# Shaping a nanobody against a DUF6922 protein

The target is a bacterial protein containing a DUF6922 domain, and the sequence used may be just one domain of it.

Target sequence: MRKNKLPEFLKKYFWDVDFEKIDEEKGALFIIHRFLDRGNDKAIRWMWRTYSKNLISEVITKRRGFSPKTANFWADLLNIDKRKVVCLQTPYLKMRQMHWPY

The site considered here is mostly helical, with loops between the helices. The binder is a nanobody with three variable loops, CDR1, CDR2 and CDR3.

Starting sequence: QVQLVESGGGLVQAGGSLRLSCAASGYTSSIVIMGWFRQAPGKEREGVAAMDVGVGFTLYADSVKGRFTISRDKGKNTVYLQMDSLKPEDTATYYCAALVSLGRGRWTHHWGQGTQVTVSS

Structure prediction before any mutation:
């Protein structure tokens, strides 16, 4: 078994890639983004125990695809400057409303 | 739906202690994370402490580490914030919040009404 392989119970979140090739360390930002977007309670707990506050903060700050409510909650909890959070900026909110209303 | 009721706020002198309580009721089986946030007048709301109500991971803001402790009552849906070595900078309205799983990777939030903590010199 590869040392950095994800636990099997997380496989359901990675239908669009080869799960066996996902590297926990090299794919950290991708994995964090996926779980913040669609992870259940077990995925969120695993993410939080596995990755640093700084890596999670980077994903919240820089990545697209979060609902405004989700982005705002994590920004408040992690004390992130909301002016830097992409998903809370007016151009993003406008685009999201057009393609994914709410 | 989930209801959150905070209690335990008040006036205390610097260096003192307070213990906040947050009781959750309603459909509490879907709660995954409970936490404390605070907002002082003219400032943005900030996270203080949070815990996973299942396995028990905890998270603290750097400004409160070593002084505040989040804990959970066994057999109840109540979380506590023990606040020791209080400073005037801790003065704020403290809110309890719950992160609730709706299933299928969806989440929602519930907030309490807030409880005032005032720390005087």
């Amino acid at each position: 078994m590869r040392k950095n392989k994800l636990p099997e119970f997380l496989k359901k979140y990675f239908w669009d890639v080869d799960f066996e090739k996902i590297d926990e360390e090299k794919g950290a930002l991708f994995i964090i983004h996926r779980f913040l977007d669609r992870g259940n309670d077990k995925a969120i707990r695993w993410m939080w125990r596995t990755y640093s506050k700084n890596l999670i903060s980077e994903v919240i700050t820089k990545r697209r695809g979060f609902s405004p409510k989700t982005a705002n909650f994590w920004a408040d909890l992690l004390n992130i400057d909301k002016r830097k959070v992409v998903c809370l900026q007016t151009p993003y909110l406008k685009m999201r409303q057009m393609h994914w209303p709410y | 739906q989930v209801q959150l009721v905070e209690s335990g706020g008040g006036l205390v002198q610097a260096g003192g202690s307070l213990r906040l309580s947050c009781a959750a009721s309603g459909y509490t089986s879907s709660i995954v994370i409970m936490g404390w946030f605070r907002q002082a007048p003219g400032k943005e709301r900030e996270g203080v402490a949070a815990m996973d109500v299942g396995v028990g991971f905890t998270l603290y803001a750097d400004s409160v580490k070593g002084r505040f402790t989040i804990s959970r009552d066994k057999g109840k849906n109540t979380v506590y914030l023990q606040m020791d070595s209080l400073k005037p900078e801790d003065t704020a309205t403290y809110y309890c919040a719950a992160l609730v799983s709706l299933g299928r990777g969806r989440w929602t939030h519930h907030w309490g009404q807030g409880t005032q903590v005032t720390v005087s010199s």

All structures and binding outcomes here are computed, not measured. Residues are numbered sequentially along each chain, without an antibody numbering scheme. Each step substitutes binder residues in the current lead, the best design so far.

## CDR2 and CDR3

Problem: Step 1 makes F57->L and T58->D in CDR2. The starting design has no reliable pose, so neither residue has known partners. Is the variant predicted to bind more strongly?

Solution: No, it appears to bind more weakly. It also lacks a reliable pose, so contacts cannot explain the difference. The starting design remains the lead.

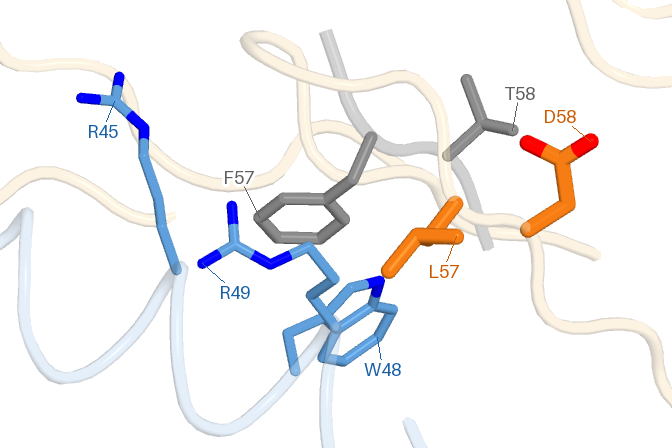
F57->L and T58->D near target R45, W48 and R49, with old side chains gray, new ones orange and target residues blue. Each close-up shows one of several predicted models, with close polar atoms joined by dashes; the text goes by what most predictions agree on, which may be fewer bonds.

Problem: Step 2 makes L102->R and H109->F in CDR3, again without known partners. For predicted binding, is this an upgrade or a downgrade?

Solution: An upgrade, and both substitutions carry forward. F109 rests against target K69, T70 and F73, while R102 finds no consistent partner. A nonpolar ring plausibly suits that patch, though neither substitution is tested alone.

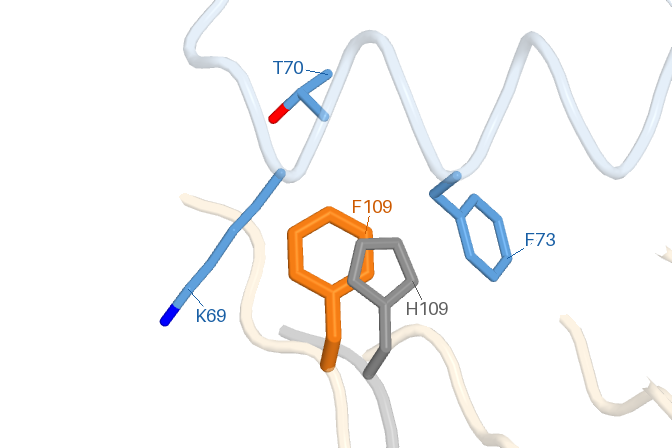
H109->F with target K69, T70 and F73.

Problem: Step 3 makes F57->A and L59->P, at two CDR2 residues that now touch target W48. Does this raise, lower or preserve predicted binding?

Solution: It lowers it, and the pose becomes uncertain. Alanine removes a ring and proline constrains the backbone, so either could be responsible. The lead is unchanged.

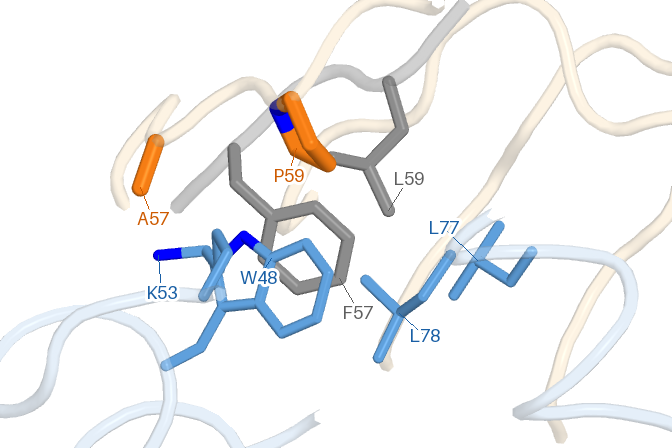
L59->P and F57->A with target W48, K53, L77 and L78.

## CDR2, CDR1 and the helix bearing target R45

Problem: Step 4 makes V53->S in CDR2, where the valine only grazes target R45. Does predicted binding survive intact?

Solution: Yes, and it improves, making this the current lead. S53 hydrogen-bonds to target D41, which suggests that a small hydroxyl suits this charged spot. Binder F57 also reaches target I44, and binder W107 trades target N40 for L36 and D37.

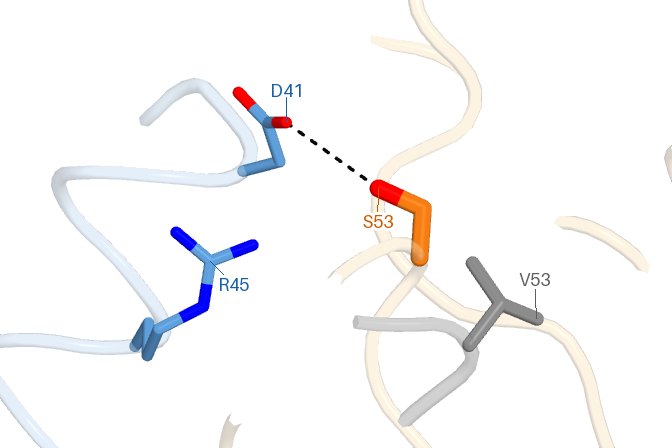
V53->S with target D41 and R45.

Problem: Step 5 makes G54->D in CDR2, where the glycine also brushes target R45. Is the variant predicted to bind more strongly?

Solution: No, it appears weaker and is set aside. D54 lies against target R45 without forming a salt bridge, and binder F57 loses target I44 and R45. The added side chain may displace better packing.

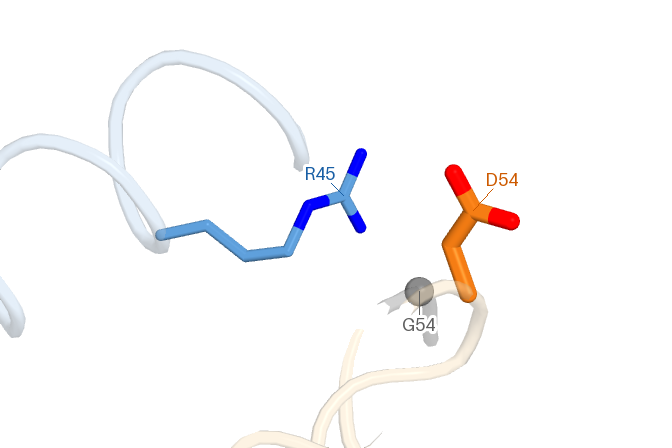
G54->D with target R45.

Problem: Step 6 makes I33->F in CDR1, where the isoleucine touches target W74. Is this a predicted upgrade or downgrade?

Solution: A large downgrade, leaving the lead unchanged. No dependable pose remains, perhaps because the ring is too bulky for the space.

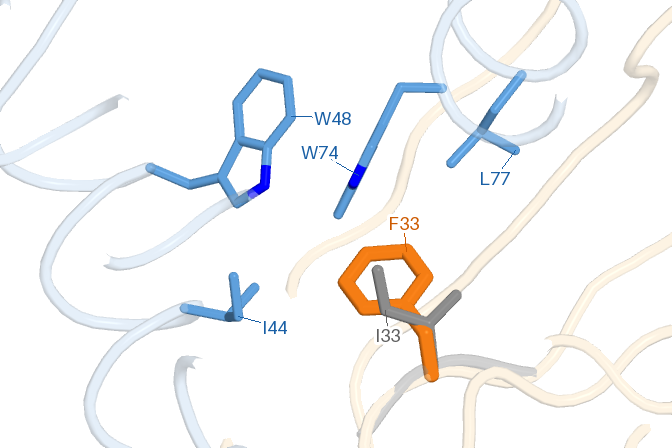
I33->F laid onto the earlier design's pose, with target I44, W48, W74 and L77.

Problem: Step 7 makes V32->A in CDR1, where the valine meets target N40, D41 and I44. Does this raise, lower or preserve predicted binding?

Solution: It raises it greatly and becomes the current lead. A32 keeps only target D41, but binder I33 reaches target I44. Binder S101 hydrogen-bonds to the backbone of target G39, and the backbone of binder G103 to target Y13. The smaller side chain probably lets the neighbouring loops settle.

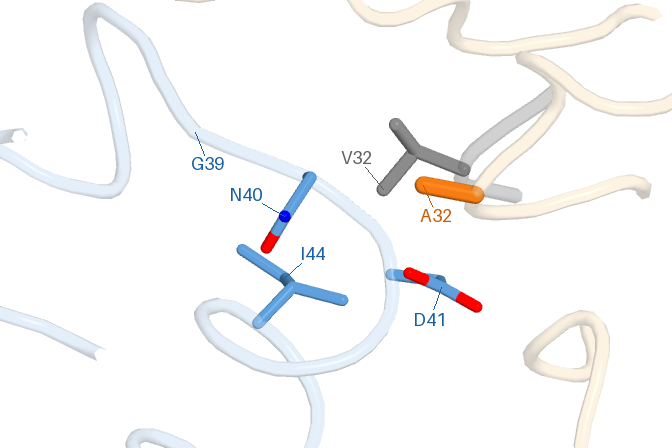
V32->A with target G39, N40, D41 and I44.

Problem: Step 8 makes F57->T in CDR2, where the ring now spans target I44, R45 and W48. Does predicted binding survive intact?

Solution: No, it weakens sharply, and the lead keeps F57. T57 touches target W48 and R49 and forms a backbone hydrogen bond to that tryptophan. However, binder D52 loses its salt bridge to target R45, and binder S101 its bond to target G39. The short, branched side chain seems to shift the fit.

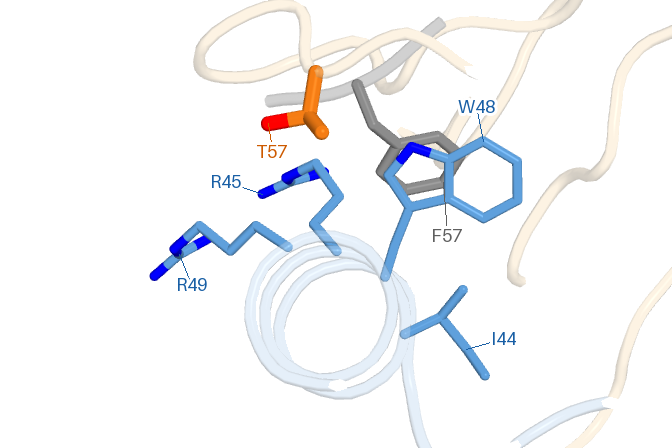
F57->T with target I44, R45, W48 and R49.

## Around the target's R38–N40 loop

Problem: Step 9 makes W107->M in CDR3. The tryptophan hydrogen-bonds to the backbone of target F35 and L36, shares a backbone bond with target D37, and lies along target D37 through N40 and I44. Is the variant predicted to bind more strongly?

Solution: No, it appears far weaker, so W107 stays. M107 touches target L36 through G39 but keeps none of those bonds, and binder R106 loses its salt bridge to target D37. Methionine lacks the ring's breadth and its NH donor, which probably both matter.

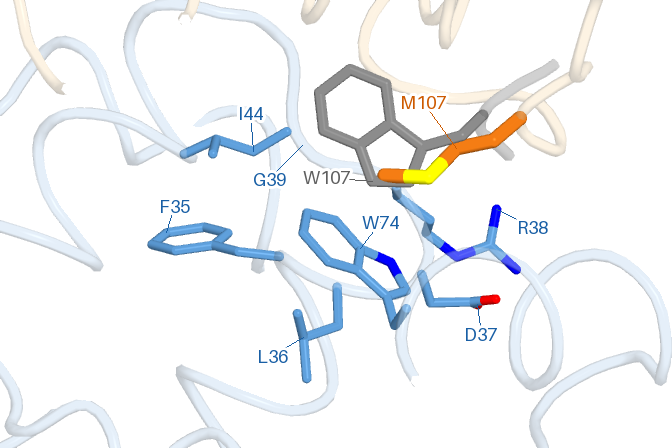
W107->M with target F35 through G39, I44 and W74.

Problem: Step 10 makes D52->E in CDR2, where the aspartate forms a salt bridge with target R45. Is this a predicted upgrade or downgrade?

Solution: A large downgrade, with no trustworthy pose, so D52 stays. The charge is the same, which suggests that the extra carbon is hard to accommodate.

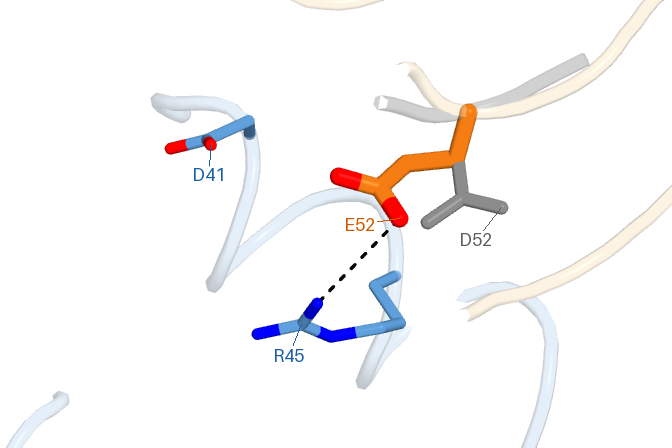
D52->E with target D41 and R45.

Problem: Step 11 makes A50->V in CDR2 and R104->F in CDR3. A50 touches target L77, while R104 rests on target K12 and Y13 and makes a backbone hydrogen bond to target R38. Does the pair raise, lower or preserve predicted binding?

Solution: It lowers it greatly and is dropped. The pose is unresolved. Valine may crowd its site, or a rigid ring may poorly replace a flexible arginine, but the two cannot be separated.

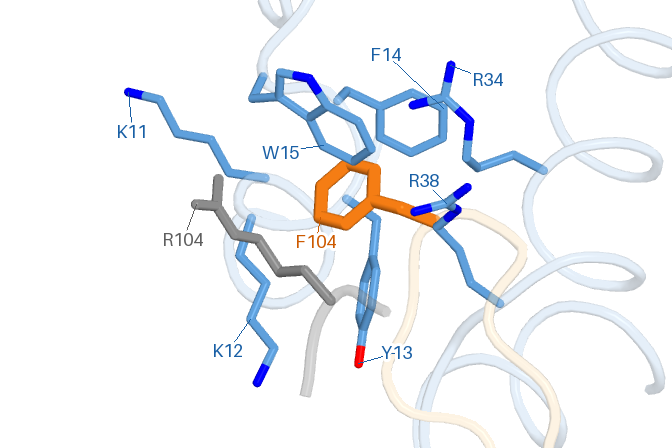
R104->F laid onto the earlier design's pose, with target K12, Y13, W15 and R38 among the residues drawn.

Problem: Step 12 makes S101->M in CDR3, where the serine bonds to the backbone of target G39 and touches target N40. Does predicted binding survive intact?

Solution: No, it falls steeply, with no reliable pose, and the lead stands. Methionine is longer and has no hydroxyl, and either difference could matter.

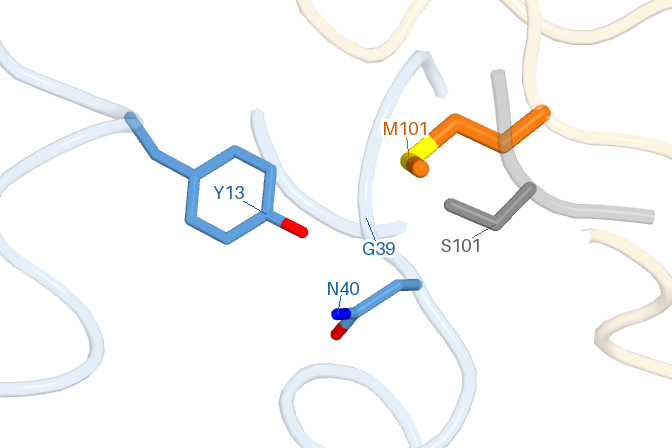
S101->M with target Y13, G39 and N40.

Problem: Step 13 makes S101->Q, replacing the same serine beside target G39 and N40. Is this variant predicted to bind more strongly than the current lead?

Solution: No, it appears far weaker and again has no settled pose, so S101 stays. Glutamine can donate hydrogen bonds, so polarity alone seems insufficient. The position probably needs a short side chain.

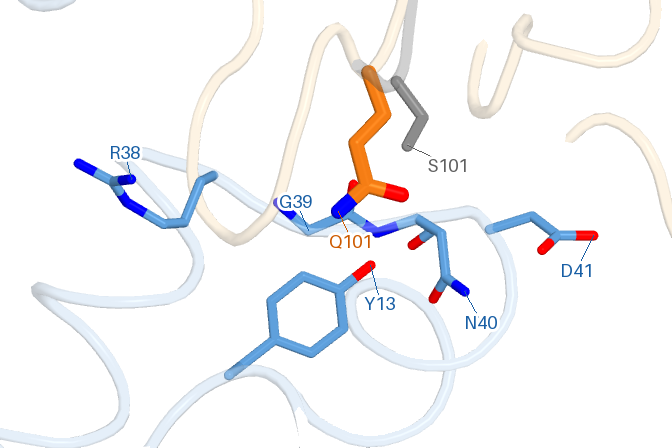
S101->Q laid onto the earlier design's pose, with target Y13 and R38 through D41.

## The aromatic and aliphatic contacts

Problem: Step 14 makes F57->I, replacing the CDR2 ring that covers target I44, R45 and W48. Is this a predicted upgrade or downgrade?

Solution: A large downgrade, and it is discarded. I57 makes the same contacts with target W48 and R49 as threonine did, and the bridge from binder D52 to target R45 breaks again. Both substitutes branch next to the backbone, so shape may matter more than polarity.

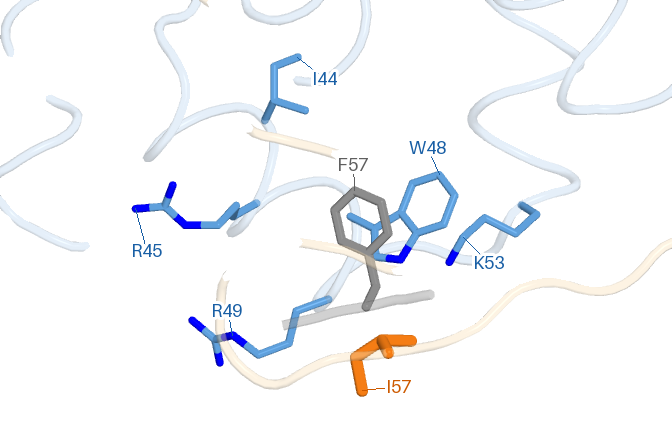
F57->I with target I44, R45, W48, R49 and K53.

Problem: Step 15 makes F57->L in CDR2 and G103->E in CDR3. F57 covers target I44, R45 and W48, and the G103 backbone bonds to target Y13. Does the pair raise, lower or preserve predicted binding?

Solution: It roughly preserves it, and the lead does not change. L57 keeps only target W48, while E103 retains the backbone bond. Leucine branches farther out, like phenylalanine, which may explain the tolerance, although the glutamate could be masking a loss.

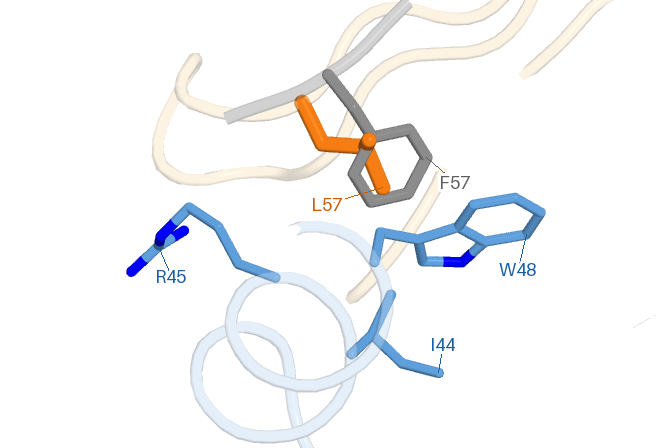
F57->L with target I44, R45 and W48.

Problem: Step 16 makes W107->L, replacing the CDR3 tryptophan that engages target F35 through N40 and I44. Does predicted binding survive intact?

Solution: No, it weakens, though less than with methionine, and W107 stays. L107 touches target D37 and R38 and keeps the backbone bond to the former, which may soften the loss. The bonds to target F35 and L36 vanish, as does the framework salt bridge from binder R45 to target D76.

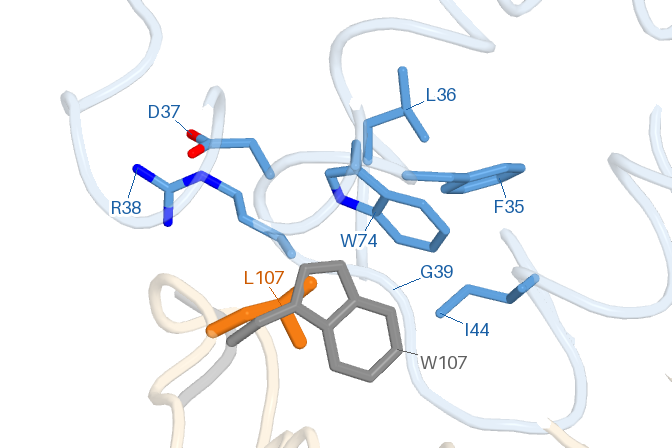
W107->L with target F35 through G39, I44 and W74.

Problem: Step 17 makes L59->V in CDR2 and R104->F in CDR3. L59 touches target W48 and L77, and R104 engages target K12, Y13 and R38. Is the variant predicted to bind more strongly?

Solution: No, it appears far weaker, has no dependable pose and is dropped. R104->F is shared with step 11, which makes it a suspect, but it is never tested alone.

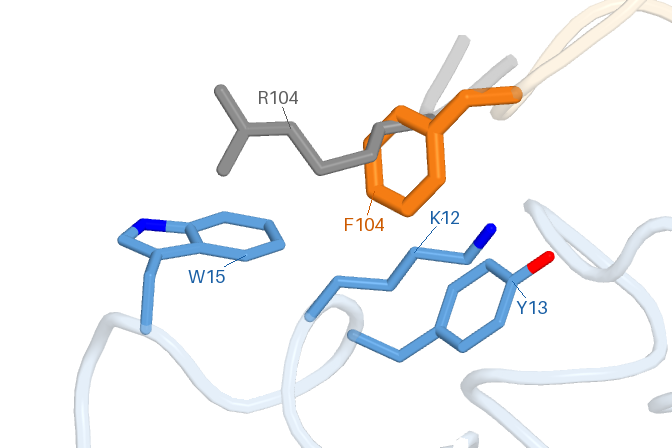
R104->F with target K12, Y13 and W15.

Problem: Step 18 makes F109->P in CDR3, where the ring rests on target K69, T70 and F73. Is this a predicted upgrade or downgrade?

Solution: A large downgrade, so F109 stays. P109 loses target T70, and binder S101 and G103 lose their hydrogen bonds to the target. Proline probably both covers less surface and distorts the loop.

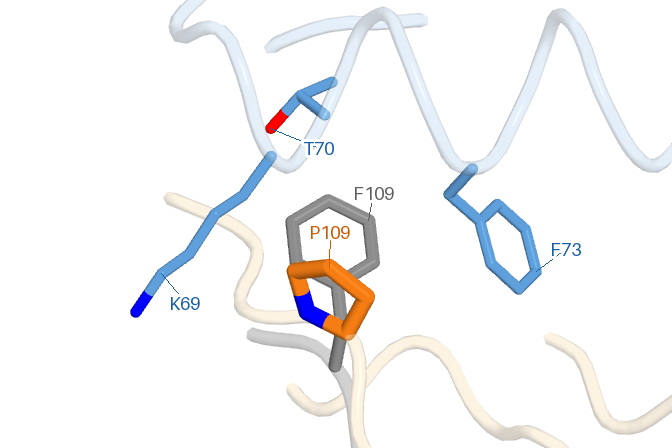
F109->P with target K69, T70 and F73.

Problem: Step 19 makes L59->D in CDR2, where the leucine touches target W48 and L77. Does this raise, lower or preserve predicted binding?

Solution: It lowers it greatly, and L59 stays. D59 keeps target W48 and gains a salt bridge to target K53, but loses target L77, and binder D52 loses its bridge to target R45. The new charge pair apparently cannot pay for the disturbed packing.

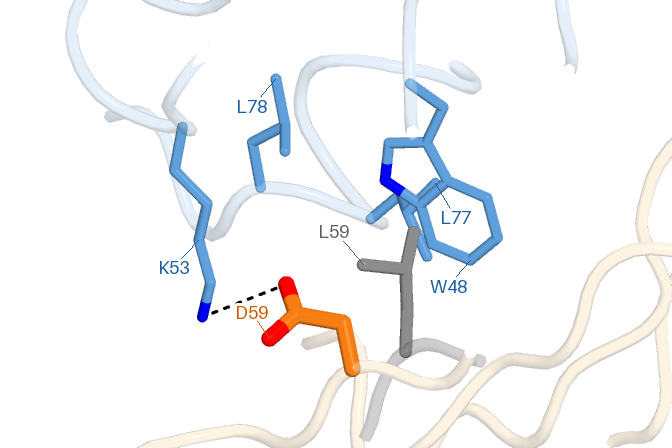
L59->D with target W48, K53, L77 and L78.

## The whole interface

The best design is the lead from step 7, carrying V32->A, V53->S, L102->R and H109->F. It has a confidently modelled interface and is predicted to bind far better than the start.

Final sequence: QVQLVESGGGLVQAGGSLRLSCAASGYTSSIAIMGWFRQAPGKEREGVAAMDSGVGFTLYADSVKGRFTISRDKGKNTVYLQMDSLKPEDTATYYCAALVSRGRGRWTFHWGQGTQVTVSS

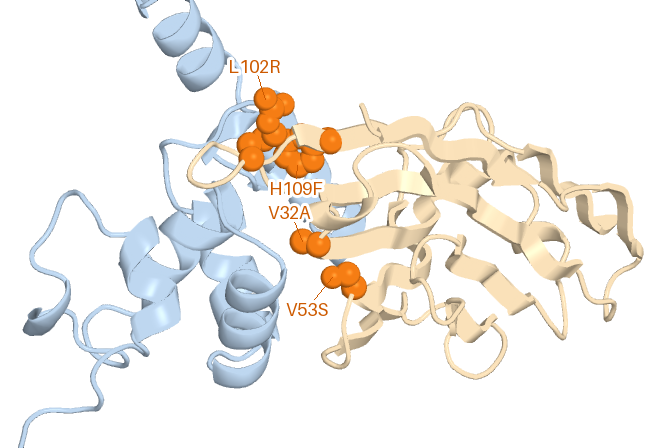
The final complex, with the target pale blue, the binder pale orange and side chains that differ from the start as orange spheres.

The predictions favor a CDR3 fitted closely to the target's F35–N40 stretch, with tryptophan at binder position 107 for packing and backbone hydrogen bonds, and a short serine at 101. Binder R104 lies on target K12 and Y13, R106 pairs with target D37, and F109 covers target K69, T70 and F73.

Along the target helix from D41 to W48, they favor a small alanine at binder position 32, isoleucine at 33, aspartate at 52 and glycine at 54. Serine is preferred to valine at 53, although its bond to target D41 is absent from the final model. Phenylalanine at 57 and leucine at 59 supply nonpolar cover for target W48. The binder's framework, untested here, adds F37 against target F73, D76 and L77, and salt bridges from E44 and R45 to target K82 and D76 respectively.

The predictions disfavor extra bulk at binder positions 32, 33, 52 and 101, branching next to the backbone at 57, aspartate at 54 or 59, aliphatic replacements at 107 and proline at 109.